# Side-chain substitutions in a nanobody against a PRC-barrel protein

A surface that mixes aromatic and aliphatic groups with charges of both signs poses a double problem: a binder must cover the nonpolar patches while accommodating the polar groups between them. The site studied here had this character and belonged to a PRC-barrel domain-containing protein from the TACK group, possibly shown as a single domain. All structures and changes in binding were computational predictions, and none was checked by measurement.

Target: MSSQEEETRTAYGFSIGDKVITDLGVLGTVEDIIDVQGKPYLLIRWKNKSKGAYGFEEIKRYGIKRAPS

Starting nanobody: QVQLVESGGGLVQAGDSLRLACAASGIAFDFYDMGWFRQAPGKEREYIARIDTDGDSTYYADSVKGRYTISRDNAKNTAYLQMNSLKPEDTANYYCAAELYNPGYRGTPLAEYWGQGTQVTVSS

Predicted complex (target, then binder):
Amino acid sequence: MSSQEEETRTAYGFSIGDKVITDLGVLGTVEDIIDVQGKPYLLIRWKNKSKGAYGFEEIKRYGIKRAPS
Amino acid sequence: QVQLVESGGGLVQAGDSLRLACAASGIAFDFYDMGWFRQAPGKEREYIARIDTDGDSTYYADSVKGRYTISRDNAKNTAYLQMNSLKPEDTANYYCAAELYNPGYRGTPLAEYWGQGTQVTVSS
Repeated sequence: MSSQEEETRTAYGFSIGDKVITDLGVLGTVEDIIDVQGKPYLLIRWKNKSKGAYGFEEIKRYGIKRAPS
Repeated sequence: QVQLVESGGGLVQAGDSLRLACAASGIAFDFYDMGWFRQAPGKEREYIARIDTDGDSTYYADSVKGRYTISRDNAKNTAYLQMNSLKPEDTANYYCAAELYNPGYRGTPLAEYWGQGTQVTVSS
């Protein structure tokens, strides 16, 4: 594991721990990435403390992108 | 497959209580708000209660406030609706819904999944 000192799961171009932003400027953090019936979902906690599970279609629908650090 | 299955409906007398349950499978349950809706014959579907992912925040329609209590048990992937002091006008099909927080719009959460409904009939 010398090239990966900490294992980080990724899906749809996102990694656990990534900061994200929506088209309306809502900020969140990818807390985990899980499989639901064979498809990856991002578990995101938003700045207002709400959380949700977002798959490929939801990421497109809400314009979820990696945020500049 | 995502499934939401309501149970606990039935025929009761005015003044009685009922507890509905909504058992979920196939979703990350603790990442969805849970809502209850009802629809009486000839009427529009009414949004009657909601509970957030952690159980910390609730909403109730005025028509049921003080009589109904929503709760959830995330370990059992189940939401509940305790209905007290039932009235004939509470007669309806009751539906649970799993709602995804919409970060791109500050409006009402969107129901992603719906149950099939359970009938509650309250006789006078």

Numbering ran sequentially along each chain rather than by an antibody scheme. Each mutant carried one nanobody substitution and was compared with the baseline, the best design up to that point.

## CDR1 and CDR2 at the target's Ser50–Ala53 segment

The p.Thr53Ser mutant ranked lower than the starting design. Thr53 in CDR2 had rested against target Lys51, whereas the serine mutant could not be placed reliably. Serine keeps the hydroxyl but lacks the methyl group, suggesting that this small nonpolar surface mattered.

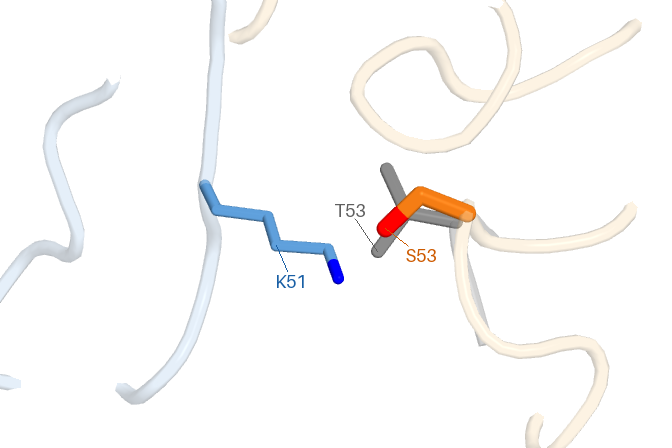
The p.Thr53Ser substitution beside target Lys51, with the old side chain in gray, the new in orange and target residues in blue. Dashes in these pictures mark polar contacts in a single prediction; the text follows the consensus of the predictions, so the two can differ.

In CDR1, p.Tyr32Arg was strongly disfavored by the calculation. Tyr32 had lain against target Ala53, and with arginine no dependable binding geometry emerged. A flexible, charged chain was probably a poor replacement for a flat ring over an alanine methyl group.

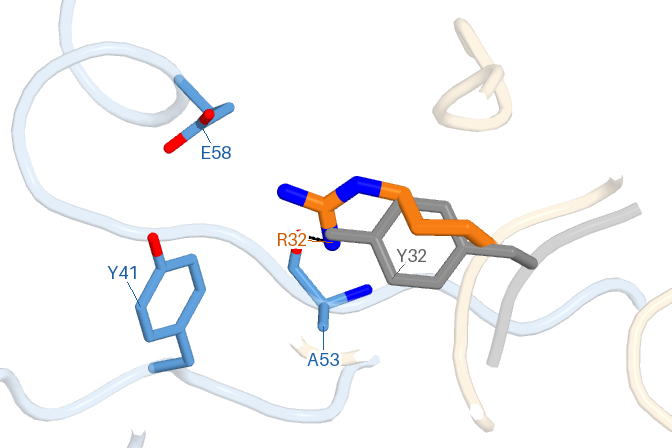
Position 32 in p.Tyr32Arg, with target Tyr41, Ala53 and Glu58.

The CDR2 substitution p.Asp54Thr ranked lower. Asp54 had formed a salt bridge with target Lys51, while neutral threonine only grazed target Ser50. Nanobody Thr53 left Lys51 to hydrogen-bond with Ser50, and Pro103 lost contact with target Thr22 and Tyr54. A new hydrogen bond from the Leu100 backbone to target Tyr62 apparently did not compensate.

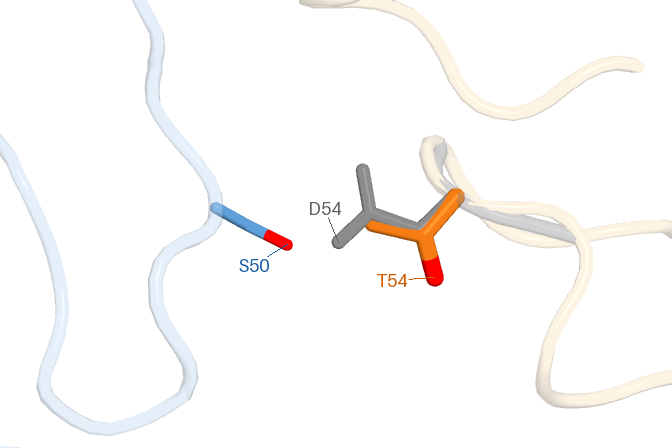
The p.Asp54Thr substitution near target Ser50, with the old binder superposed on the new pose.

## The aromatic patch and the CDR1 flank

The calculation disfavored p.Pro103Phe in CDR3. Proline had nestled among target Thr22, Val26, Trp46, Tyr54 and Tyr62, and phenylalanine retained all but Tyr54. Nearby, nanobody Tyr101 gained packing against target Asn48 but lost its Trp46 contact and its backbone hydrogen bond to Tyr54. The larger ring, without proline's backbone constraint, seemed to unseat its neighbor.

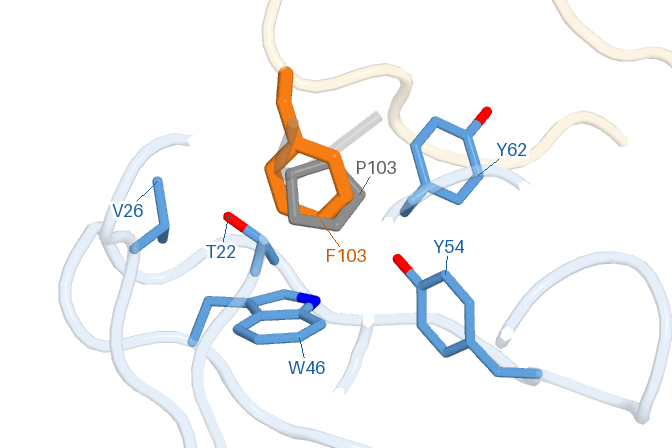
The p.Pro103Phe substitution among target Thr22, Val26, Trp46, Tyr54 and Tyr62.

With p.Tyr32Val, the design ranked lower. The tyrosine contact with target Ala53 gave way to an uncertain pose, so a small nonpolar side chain did not appear sufficient.

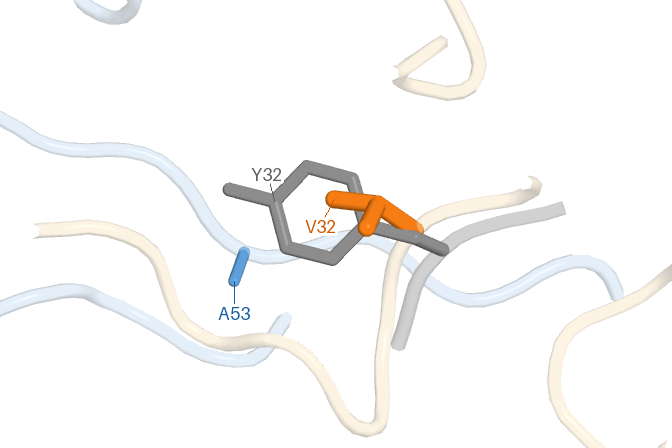
The p.Tyr32Val substitution beside target Ala53.

The CDR3 mutant p.Tyr101Lys ranked far lower. Tyr101 had packed against target Trp46 and Ser50, hydrogen-bonded to Asn48 and bonded through its backbone to Tyr54. The lysine mutant yielded no trustworthy complex. Besides removing the ring, it introduced positive charge near target Lys49 and Lys51, a plausible source of repulsion.

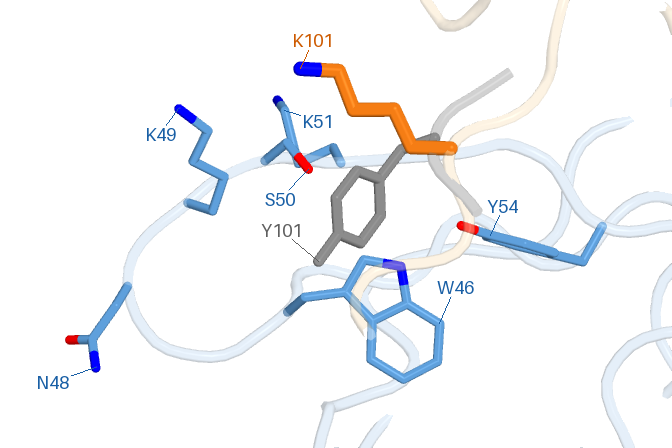
Position 101 in p.Tyr101Lys, with target Trp46, Asn48, Lys49, Ser50, Lys51 and Tyr54.

The p.Tyr32Ile substitution was also strongly disfavored, leaving the nanobody without a well-defined placement. Isoleucine is larger than valine but similarly branched, and it apparently could not reproduce the broad face that tyrosine had offered target Ala53.

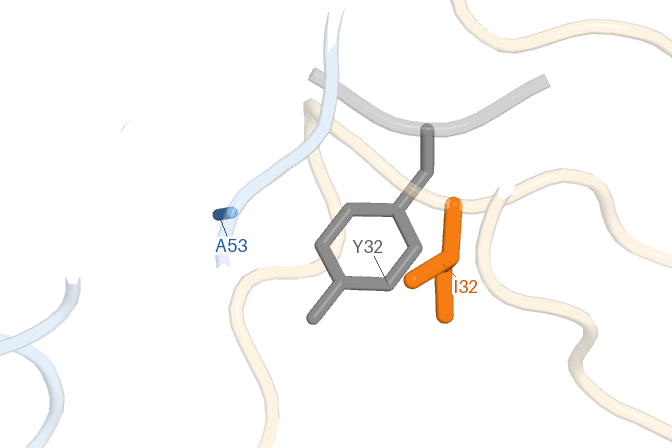
The p.Tyr32Ile substitution beside target Ala53.

At the edge of the interface, p.Tyr105Arg in CDR3 was favored by the calculation and entered the baseline. Tyr105 had only brushed target Leu24, and arginine made no persistent target contact, although nanobody Asn102 gained a hydrogen bond to target Tyr62. Any benefit was probably indirect, perhaps through the seating of the loop.

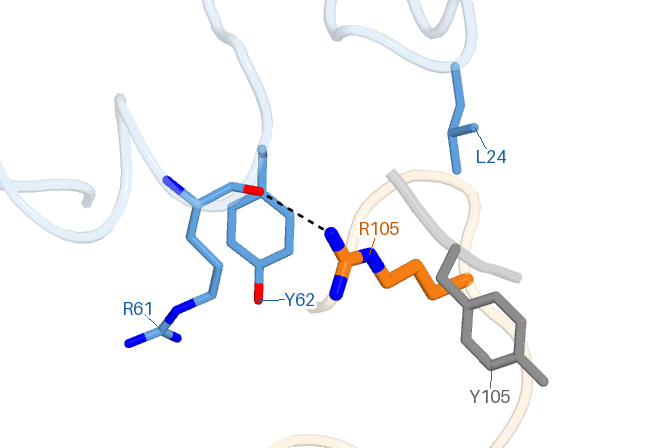
The p.Tyr105Arg substitution, with target Leu24, Arg61 and Tyr62.

Repeated on this new baseline, p.Tyr32Val ranked far lower. Replacing the ring over target Ala53 again left the pose unresolved, so Arg105 offered no rescue.

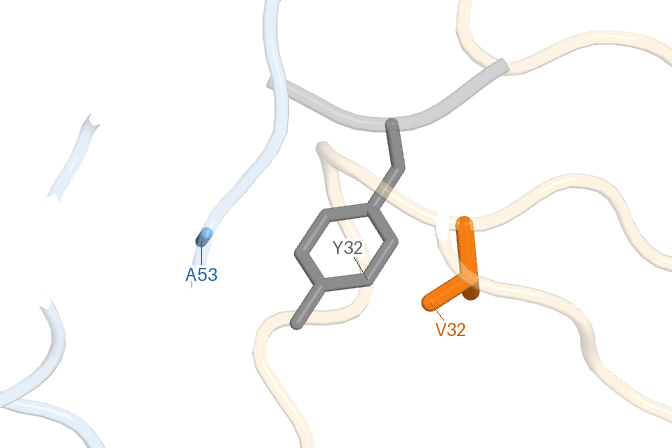
The p.Tyr32Val substitution on the Arg105 baseline, beside target Ala53.

The calculation strongly disfavored p.Tyr32Gly, for which no credible complex was obtained. Glycine removed the side chain that had met target Ala53 and added backbone flexibility. With charged, branched and minimal replacements all ranking lower, tyrosine's shape seemed important, possibly also for supporting the nanobody's own loops.

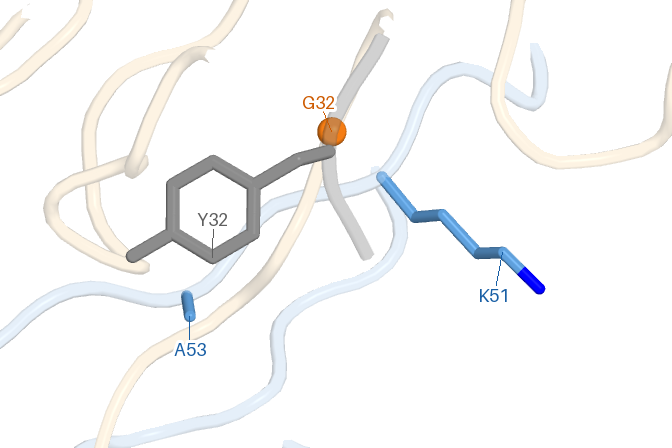
The p.Tyr32Gly mutant superposed on the earlier design's pose, with target Lys51 and Ala53.

The p.Tyr101Arg mutant ranked far lower, and its position on the target was indeterminate. Arginine's planar end can stack and donate hydrogen bonds, yet it apparently could not replace tyrosine against target Trp46 and Asn48. As with lysine, its charge may have been unwelcome.

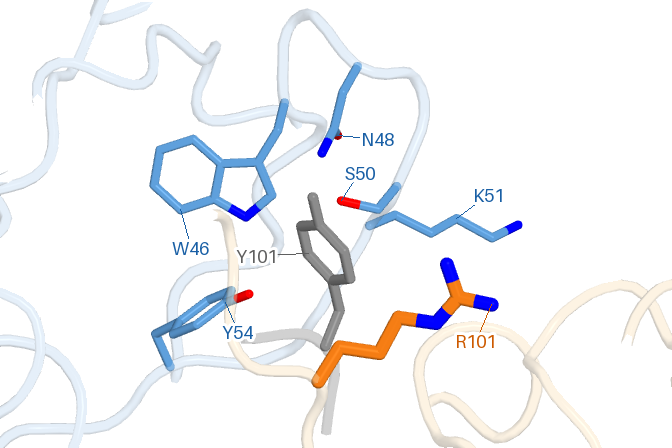
Position 101 in p.Tyr101Arg, with target Trp46, Asn48, Ser50, Lys51 and Tyr54.

Introducing a ring into CDR3 through p.Asn102Tyr was disfavored. Asn102 had both touched and hydrogen-bonded to target Tyr62. Tyrosine kept the packing, reached target Leu24 and hydrogen-bonded to target Asp23 instead, while nanobody Leu100 gained contact with Tyr62. However, Pro103 lost target Tyr54 and Tyr62, suggesting that peripheral gains came at the expense of central packing.

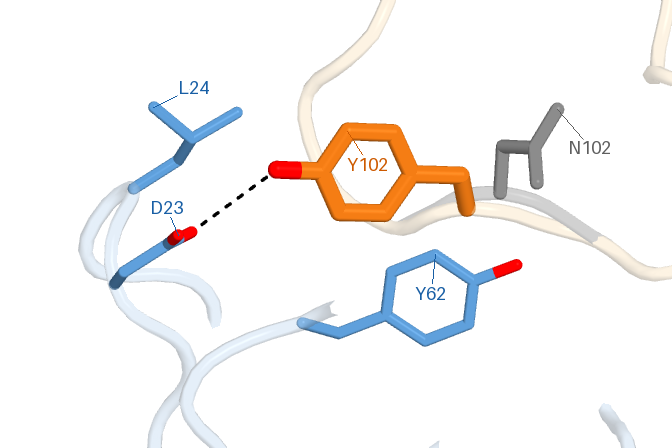
The p.Asn102Tyr substitution, with target Asp23, Leu24 and Tyr62.

## The rim of the interface

The charge reversal p.Glu112Lys in CDR3 ranked higher and was carried forward. Glu112 had formed a salt bridge with target Arg61 but sat close to the like-charged target Glu58. Lysine paired with Glu58 instead. Exchanging one salt bridge for another while removing a repulsion plausibly explained the predicted gain.

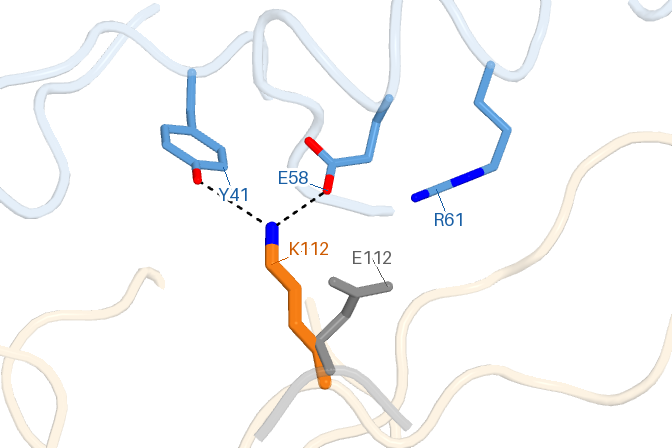
The p.Glu112Lys substitution, with target Tyr41, Glu58 and Arg61.

In CDR1, p.Ala28Pro was favored and joined Arg105 and Lys112 in the baseline. Alanine had touched only target Leu43, whereas proline also reached Ile34 and Val36. Its nonpolar ring suited this aliphatic strand surface and may also have stiffened the loop.

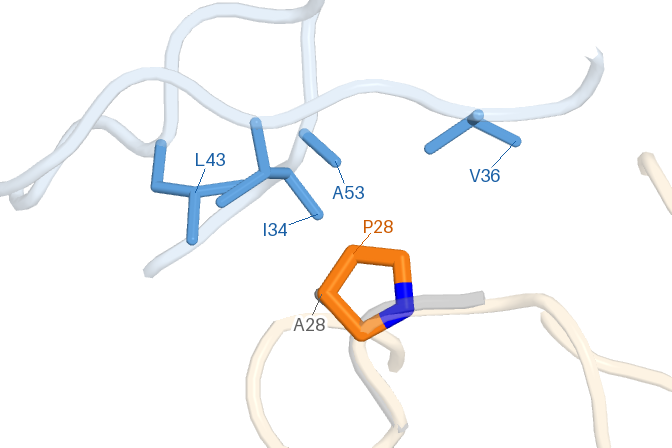
The p.Ala28Pro substitution, with target Ile34, Val36, Leu43 and Ala53.

The calculation was essentially indifferent to p.Arg106Lys in CDR3, and arginine was retained. Arg106 had formed a salt bridge with target Asp23, packed against Leu24 and hydrogen-bonded to the Arg61 backbone. Lysine kept the charge but made no lasting contact with the target. The contacts therefore did not explain the unchanged ranking.

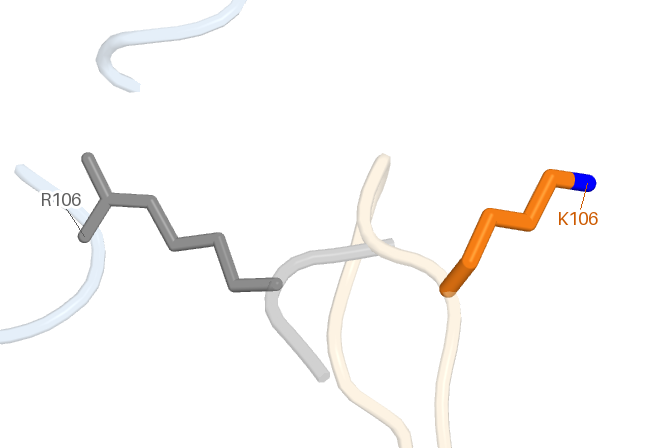
The p.Arg106Lys substitution, with the old binder superposed on the new pose and no target residue close enough to be drawn.

## CDR3 beside the target's Trp46

The p.Tyr101Ser mutant ranked lower. Serine preserved the backbone hydrogen bond to target Tyr54 and added one to the backbone of target Lys51, but gave up Trp46, Asn48 and Ser50. Nanobody Leu100 lost its packing on target Gly52, Ala53 and Tyr54. CDR1 made new contacts: Asp30 formed a salt bridge with target Lys51, and Phe31 met target Ala53 through packing and a backbone hydrogen bond. The milder penalty than for lysine or arginine, albeit on a different baseline, suggested that losing the ring was costly and adding a long cation more so.

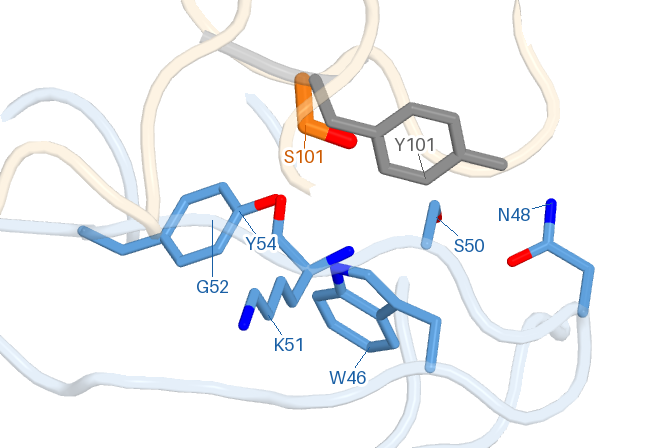
Position 101 in p.Tyr101Ser, with target Trp46, Asn48, Ser50, Lys51, Gly52 and Tyr54.

## The interface as a whole

The best design combined p.Ala28Pro, p.Tyr105Arg and p.Glu112Lys. It ranked far higher than the starting nanobody, and its interface was predicted with confidence.

Final nanobody: QVQLVESGGGLVQAGDSLRLACAASGIPFDFYDMGWFRQAPGKEREYIARIDTDGDSTYYADSVKGRYTISRDNAKNTAYLQMNSLKPEDTANYYCAAELYNPGRRGTPLAKYWGQGTQVTVSS

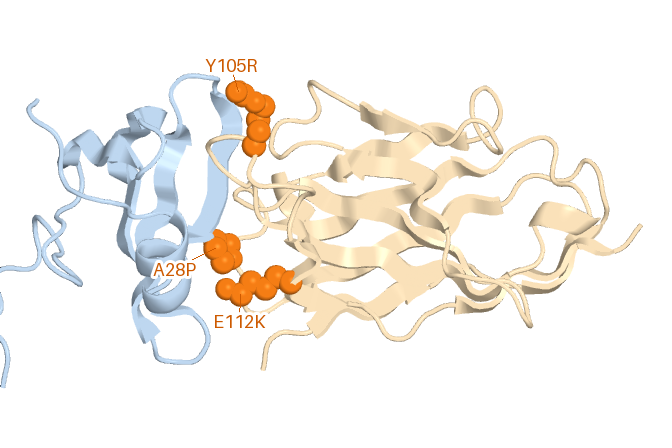
The final complex, with the target in pale blue, the binder in pale orange and the side chains changed by p.Ala28Pro, p.Tyr105Arg and p.Glu112Lys as orange spheres.

The predictions favored a CDR3 core with tyrosine at 101 against target Trp46 and Asn48, a compact asparagine at 102 beside Tyr62, and proline at 103 in the aromatic patch. Around the target's Lys51 and Ala53, they favored tyrosine at 32, threonine at 53 and an acidic side chain at 54, which in the final model paired with both target Arg45 and Lys51. Nanobody Phe31 and Leu100 also packed along this segment but were never varied.

At the rim, the calculation preferred proline at 28 on the aliphatic patch and lysine at 112, which paired with target Glu58 and, in the final model, hydrogen-bonded to Tyr41. Arginine was preferred to tyrosine at 105 without a steady contact, and either arginine or lysine served at 106. The predictions argued against nonaromatic replacements at 32 or 101, large rings at 102 or 103, shrinking Thr53, neutralizing Asp54, and placing a carboxylate beside target Glu58.